Nanobody variants against a putative pyridoxamine 5'-phosphate oxidase domain protein

The target was a pyridoxamine 5'-phosphate oxidase putative domain-containing protein from Actinomycetota.

Target sequence: MAQVIEENGELVIRLSLREKIFALHGNPRAKAVDLIATTESENPWSKEVLRGVRAPGTGIPYLVLLGTMRFKSGKDFTAIYKRGPVRIYEFKAGEFKRWVVSI

Starting nanobody, numbered sequentially along the chain: EVQLVESGGGVVQPGGSLRLSCAASGFTSNAYNYYWYRQAAGIERELIAYIDFSRNTKYVDSVKGRFTISRDNSENTMYLQMNSLRAEDTGLYYCARGIGHRRRRPPRAGEISHWGQGTLVTVSS

Co-folded model of the target and the binder:
């Protein structure tokens, strides 16, 4: 499963080779100083958590959502497995507005 | 650069109390988890308590009920209140921090990004 780490002032989502293939994306990176907030949700398969449409990536409802979710003002990266809780990382700058990652 | 500085250690009699502080300098955010480790002479450091970004706490059995970890509203200082101290609590106490935990479990190697220098606690009569 995807794992968030910090190295050299950056936050990184470590993805396995298999995860990179299904996400159609390498390891997402963001500056640690750009992190605004984190929250958790017990209900990641909900409109309160998920926004936009998947492009690109792999998605099977309630099983996996791995890749990019695009909306008008930006995009989120998701690495969600099954129905368990997620941690939501919100950024003020960088490639993605948020990361939504199973914990 | 981020630095963690522990304080509050000292000499105390069995049954006494101490309050340790860990102040973070540099960048901090509510996303960090904070950990207390202790190291007795001749033994490797052991995790004894942590507080996550949502202020959930966990303790090892040997300190549960006697030690309380907390963090301040600014998110740059955390504390370890140690009550009913015993001789076996003697050791160096280190604070540490890291980001990105999977579930409720101890940090893996590399998940801790910063360590403090330690503060000595001695419990003796």
């Amino acid at each position: 499963m995807a794992q968030v780490i910090e190295e050299n002032g950056e936050l990184v989502i470590r993805l396995s080779l298999r995860e990179k293939i299904f996400a159609l994306h390498g390891n997402p990176r963001a500056k640690a100083v750009d992190l605004i907030a984190t929250t958790e949700s017990e209900n990641p398969w909900s409109k309160e958590v998920l926004r936009g449409v998947r492009a690109p990536g792999t998605g099977i409802p309630y099983l996996v959502l791995l890749g990019t979710m695009r909306f008008k003002s930006g995009k989120d990266f998701t690495a969600i497995y099954k129905r368990g809780p997620v941690r939501i990382y919100e950024f003020k700058a960088g490639e993605f507005k948020r990361w939504v990652v199973s914990i | 650069e981020v630095q963690l500085v522990e304080s509050g250690g000292g000499v105390v009699q069995p049954g006494g109390s101490l309050r340790l502080s860990c102040a973070a300098s540099g960048f901090t955010s509510n996303a960090y988890n904070y950990y207390w480790y202790r190291q007795a002479a001749g033994i490797e450091r052991e995790l004894i308590a942590y507080i996550d970004f949502s202020r959930n706490t966990k303790y090892v059995d040997s300190v549960k009920g006697r030690f309380t970890i907390s963090r301040d509203n600014s998110e740059n200082t955390m504390y370890l209140q140690m009550n009913s101290l015993r001789a076996e609590d003697t050791g160096l106490y280190y604070c540490a921090r890291g980001i990105g935990h999977r579930r409720r479990r101890p940090p893996r190697a590399g998940e801790i990004s910063h360590w403090g220098q330690g503060t000595l606690v001695t419990v003796s009569s």

All structures and binding effects described here were computed rather than measured.

The first candidate, G100→Q/G110→E in the nanobody's CDR3, was expected to help. G100 had only grazed target V4, R87 and Y89, whereas Q100 made a backbone hydrogen bond to R87. E110 found no steady partner, but binder H101 gained contacts with target V101, S102 and I103. Neither mutation could be credited alone, and both were carried forward.

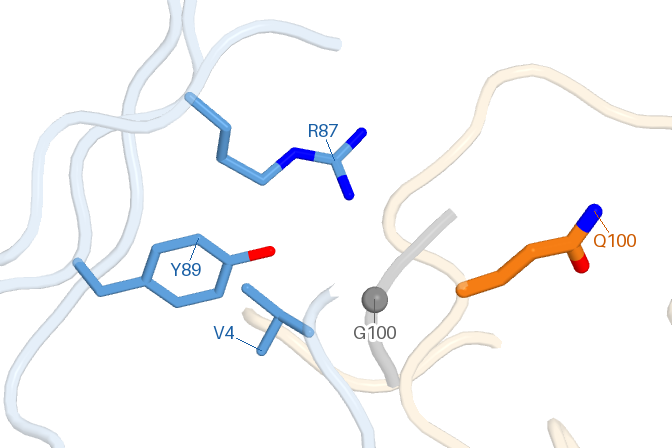
G100→Q near target V4, R87 and Y89, with the old side chain gray, the new one orange and target residues blue. Here and below, any dashes link polar atoms that lie close in one sampled model; the text goes by what most predictions agree on, which may be fewer bonds.

H101→F/R102→S, also in CDR3, was expected to hurt badly. H101 had nestled among the target's strands, hydrogen bonding to R87, Y89 and S102, while R102 bonded to the backbone of target A2 and S102. The variant could not be placed reliably, perhaps because phenylalanine lacks histidine's polar nitrogens and serine lacks arginine's reach.

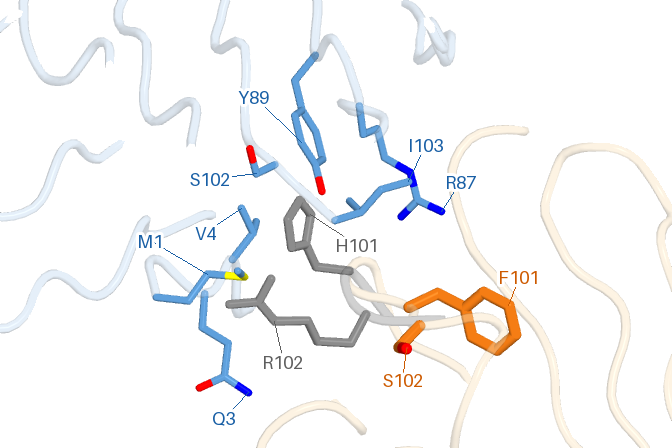
H101→F/R102→S with target M1, Q3, V4, R87, Y89, S102 and I103.

In CDR1, N33→W was expected to help, and it was kept. Neither side chain touched the target steadily. Binder N30 gained packing against target A37, while binder F53 lost it against E40 and R87, so the contacts offered no clear explanation.

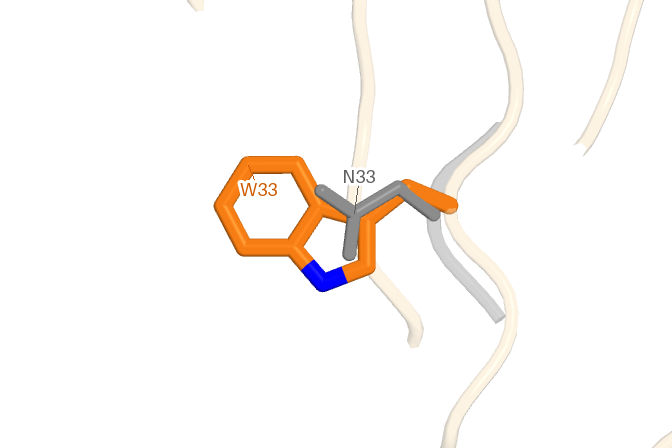
N33→W, with no target residue close enough to draw.

The CDR3 pair I99→Y/E110→I was expected to hurt severely. In the best design so far, I99 rested against target L11, and E110 now formed a salt bridge with target R14. No dependable binding arrangement emerged. Tyrosine may have been too bulky, and isoleucine could not supply the charge.

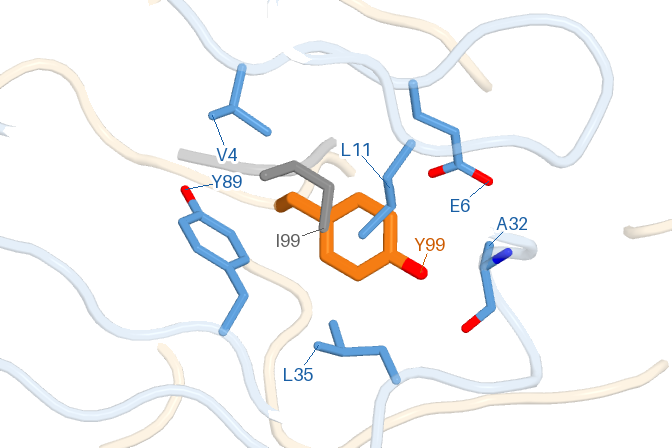
I99→Y overlaid on the earlier pose, among target V4, E6, L11, A32, L35 and Y89.

With R102→S/E110→S, the expected harm was also large. R102 had bonded to the target backbone and leaned on I103, while E110 paired with target R14. The complex became uncertain, plausibly because two short, neutral serines could not span the same distances.

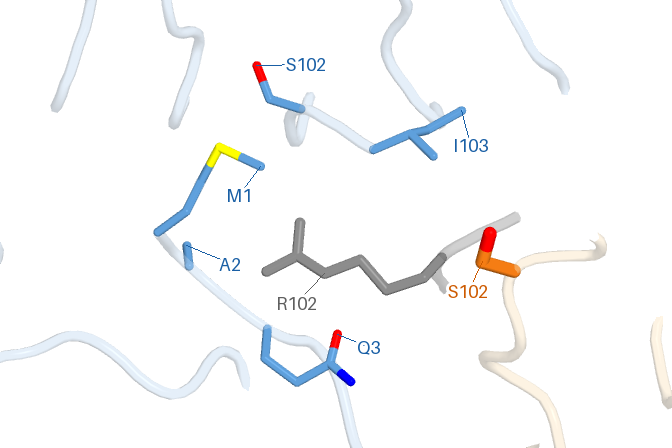
R102→S overlaid on the earlier pose, near target M1, A2, Q3, S102 and I103.

A31→S, a single mutation in CDR1, was expected to hurt a great deal. Alanine had brushed target L35 and T38, and serine's hydroxyl added a hydrogen bond to T38. Elsewhere, binder N30 and R102 lost their packing on target A37 and I103, and binder E110 lost its salt bridge. Those losses may have outweighed the new bond.

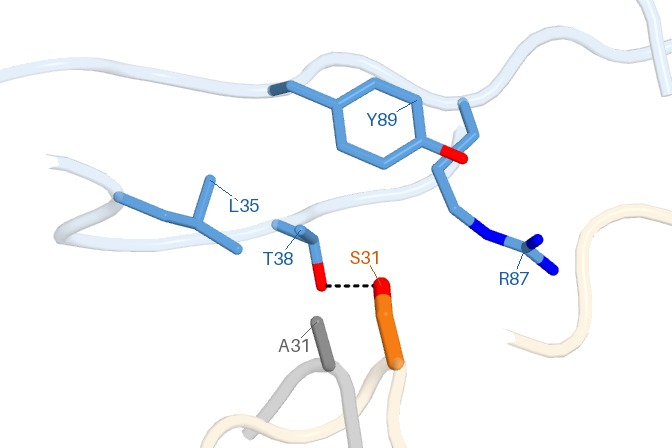
A31→S beside target L35, T38, R87 and Y89.

H101→F/R102→S came up again, now alongside binder W33, and was once more expected to hurt badly. It replaced the histidine that bonded to target Y89 and the arginine that held the backbone of target A2 and S102. As before, the nanobody had no convincing placement.

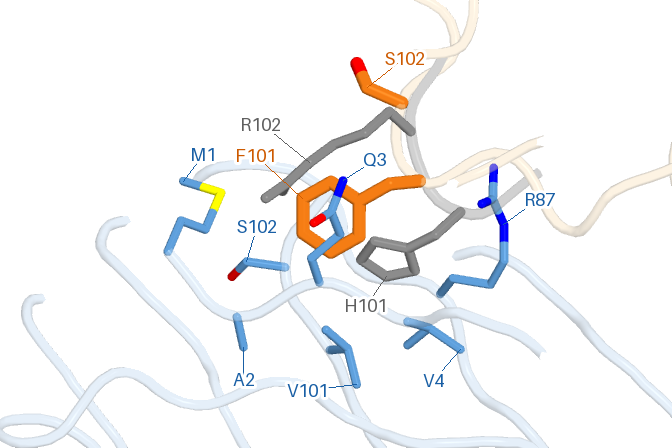
H101→F/R102→S with target M1, A2, Q3, V4, R87, V101 and S102.

Y32→K/R102→W changed both CDR1 and CDR3 and was expected to hurt greatly. Y32 had packed against target E6 and hydrogen bonded to it. Although lysine could in principle pair with that glutamate, no reliable complex resulted. Losing the ring, losing R102's bonds to the target backbone, or both could have been responsible.

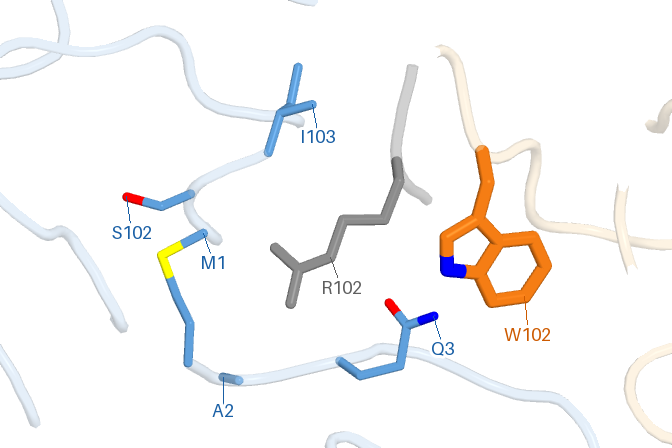
R102→W overlaid on the earlier pose, near target M1, A2, Q3, S102 and I103.

The candidate carrying H101→G/R102→S was expected to hurt. G101 kept the backbone hydrogen bond to target R87, which needs no side chain, but histidine's other contacts vanished and binder S102 held nothing steadily. The nanobody shifted, bringing its F53 against target T38, E40 and R87, while its R103 lost a salt bridge to target E42.

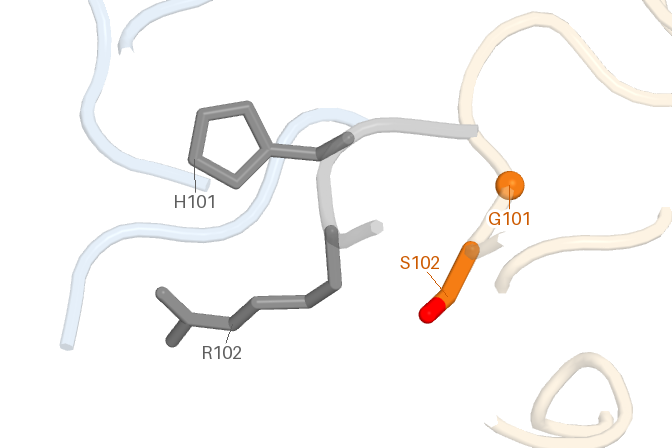
H101→G/R102→S with the old binder overlaid on the new pose and no target residue close enough to draw.

Y32→H/R102→L was expected to do substantial harm. Histidine kept a ring at the position facing target E6, though a smaller one, and leucine had no side-chain donors for the backbone of target A2 and S102. With no trustworthy structure, either change remained a possible cause.

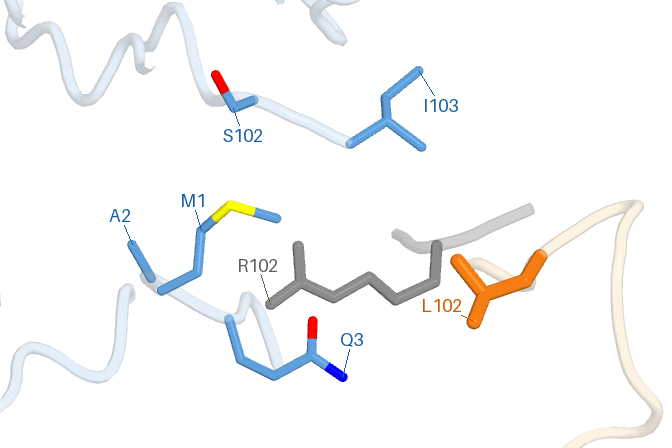
R102→L overlaid on the earlier pose, near target M1, A2, Q3, S102 and I103.

A31→S/Q100→G was expected to help, and it became the best design so far. S31 turned alanine's light touch into packing on target L35 and a hydrogen bond to T38, while G100, like the glutamine, only skimmed the target. Binder W33 now lay against target R87, and binder F53 against T38 and T39. The same serine had been expected to hurt alongside Q100, so its value seemed to depend on position 100, where glycine may have let the loops settle differently.

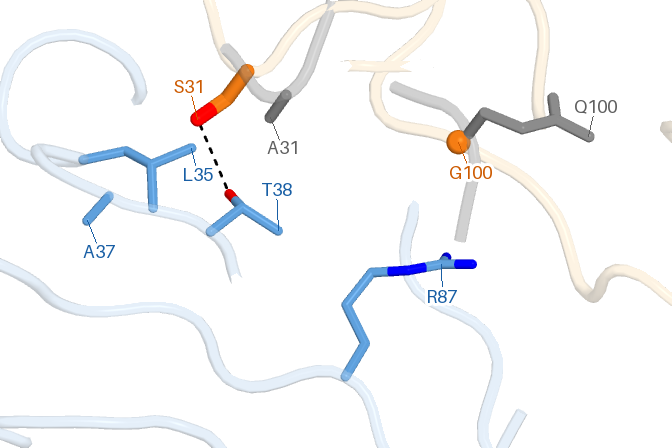
A31→S/Q100→G with target L35, A37, T38 and R87.

On that new background, I99→K/E111→L in CDR3 was expected to hurt severely. I99 had sat on a hydrophobic patch of target V4, I5 and L11, and E111 had hydrogen bonded to target Q3. The binding mode was unresolved. A charge on a greasy patch and a greasy side chain at a polar site were both likely mismatches.

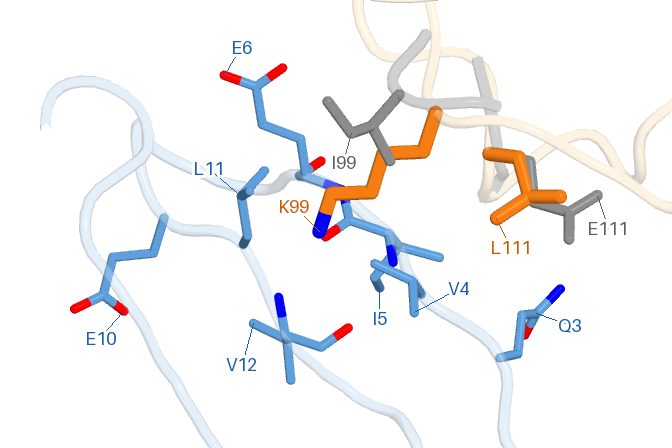
I99→K/E111→L overlaid on the earlier pose, with target Q3, V4, I5, E6, E10, L11 and V12.

A109→E, alone in CDR3, was expected to hurt sharply. A109 had no lasting contact with the target, yet the variant could not be positioned with confidence. The contacts did not explain this, though another negative charge beside binder E110 and E111 might have disturbed the loop.

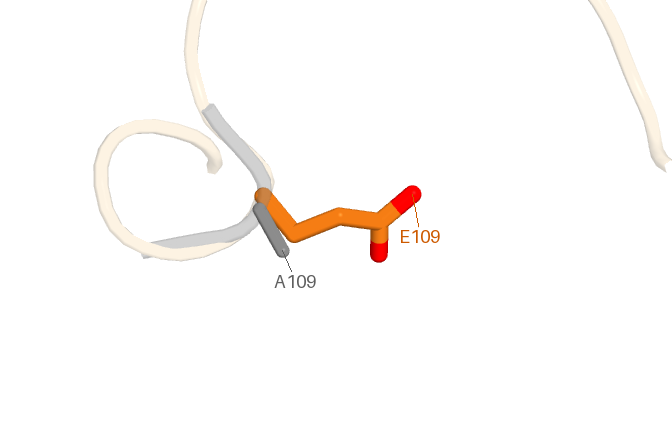
A109→E overlaid on the earlier pose, with no target residue close enough to draw.

For G100→Q/S113→D, both in CDR3, the expected damage was large. S113 had hydrogen bonded to target E6, so aspartate would have put two negative charges together. Glutamine also restored the binder's earlier, unfavorable pairing of S31 with Q100. Either could explain why no reliable complex appeared.

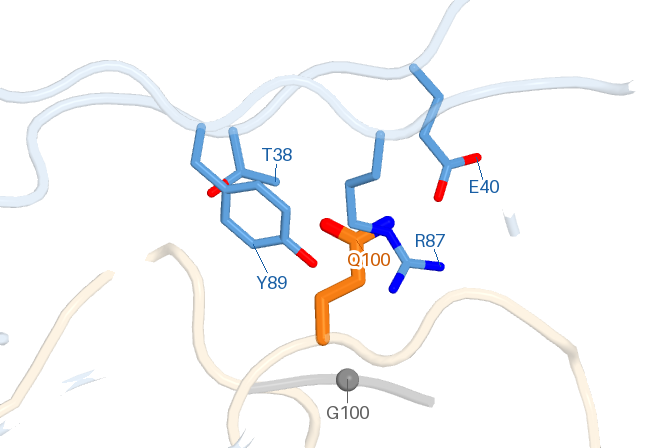
G100→Q overlaid on the earlier pose, near target T38, E40, R87 and Y89.

S31→Y/R108→T, spanning CDR1 and CDR3, was expected to hurt badly. Tyrosine spread across target L35 through T38 and bonded to the backbone of I36, but gave up serine's bond to T38. Binder position 108 only brushed target Q3 before and after, while binder F53 and E110 lost packing on target E40 and Q3. A broader local footprint did not ensure better predicted binding.

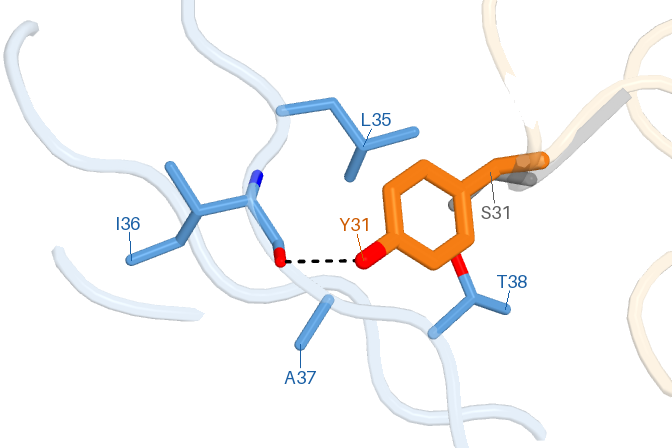
S31→Y against target L35, I36, A37 and T38.

W33→Y/R103→F, in the same two loops, was expected to hurt. Y33 exchanged packing on target R87 for hydrogen bonds to E40 and R87. F103 packed against target E40, P85 and I103, bonding backbone to backbone with I103. Arginine's salt bridge to E40 was gone, as was its awkward proximity to R87. The lost bridge or tryptophan's broad face may have mattered more than the gains.

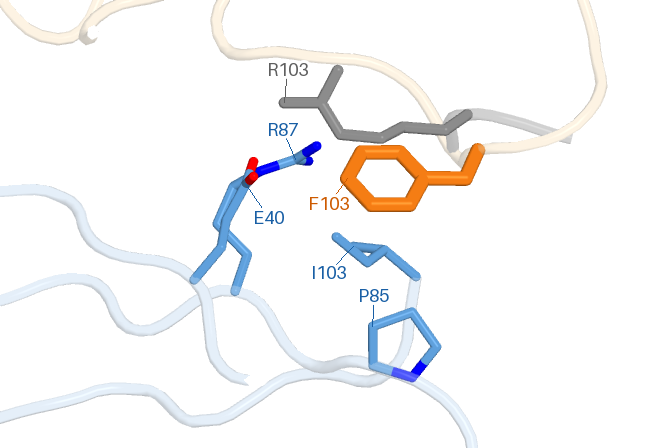
R103→F among target E40, P85, R87 and I103.

S31→A/E110→G restored two starting residues and was expected to hurt greatly. Alanine still touched target L35 but could not hydrogen bond to T38. E110 had bonded to target Q3 and packed against Q3 and I5, where glycine made only glancing contact. Both losses could have contributed.

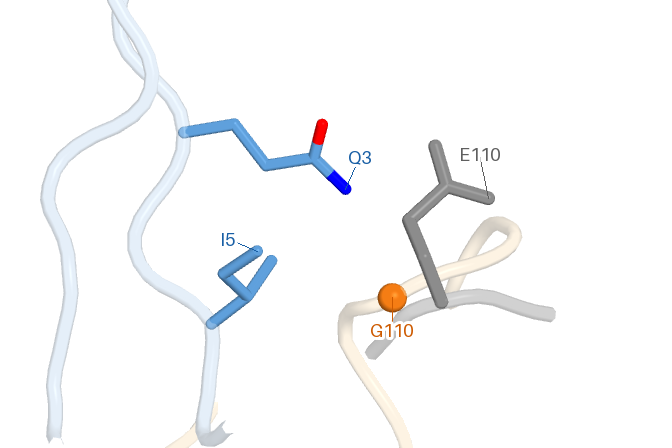
E110→G beside target Q3 and I5.

The best design overall came from the A31→S/Q100→G candidate. It differed from the start by A31→S/N33→W/G110→E and was predicted to bind far better, with a confidently modelled interface.

Its sequence: EVQLVESGGGVVQPGGSLRLSCAASGFTSNSYWYYWYRQAAGIERELIAYIDFSRNTKYVDSVKGRFTISRDNSENTMYLQMNSLRAEDTGLYYCARGIGHRRRRPPRAEEISHWGQGTLVTVSS

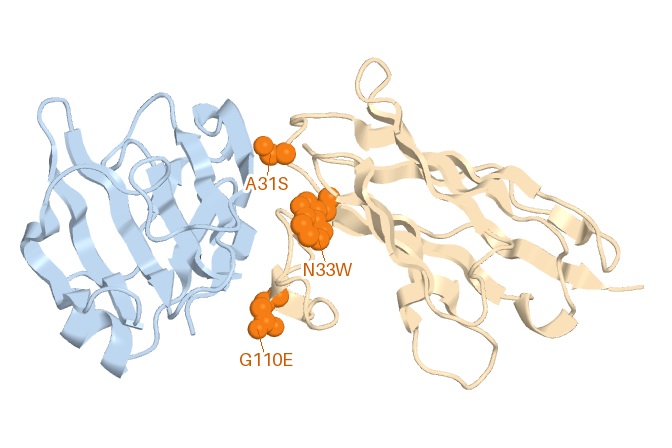
The whole final complex, with the target pale blue, the binder pale orange and side chains that differ from the start as orange spheres.

The predictions favored a binder that matched the target's N-terminal strands with both hydrophobic and polar groups. Binder I99 covered target V4, I5 and L11, binder Y32 and S113 offered hydroxyls to target E6, and binder E110 and E111 hydrogen bonded to target Q3. Histidine at 101 and a long arginine at 102 were also favored, although neither was ever changed alone.

Elsewhere, the favored interface used aromatic packing: binder F27 on target A32 and V33, W33 on target R87, and F53 on target T38 through E40, with binder R103 supplying a salt bridge to E40. At binder position 31, a small hydroxyl suited target T38 when glycine occupied position 100. The predictions argued against pairing S31 with Q100 and against glutamate at 109. On the weaker evidence of paired mutations, they also discouraged charge or extra bulk at 99, a large ring at 31, an acid at 113, and removing the polar side chains that held CDR3 to the target.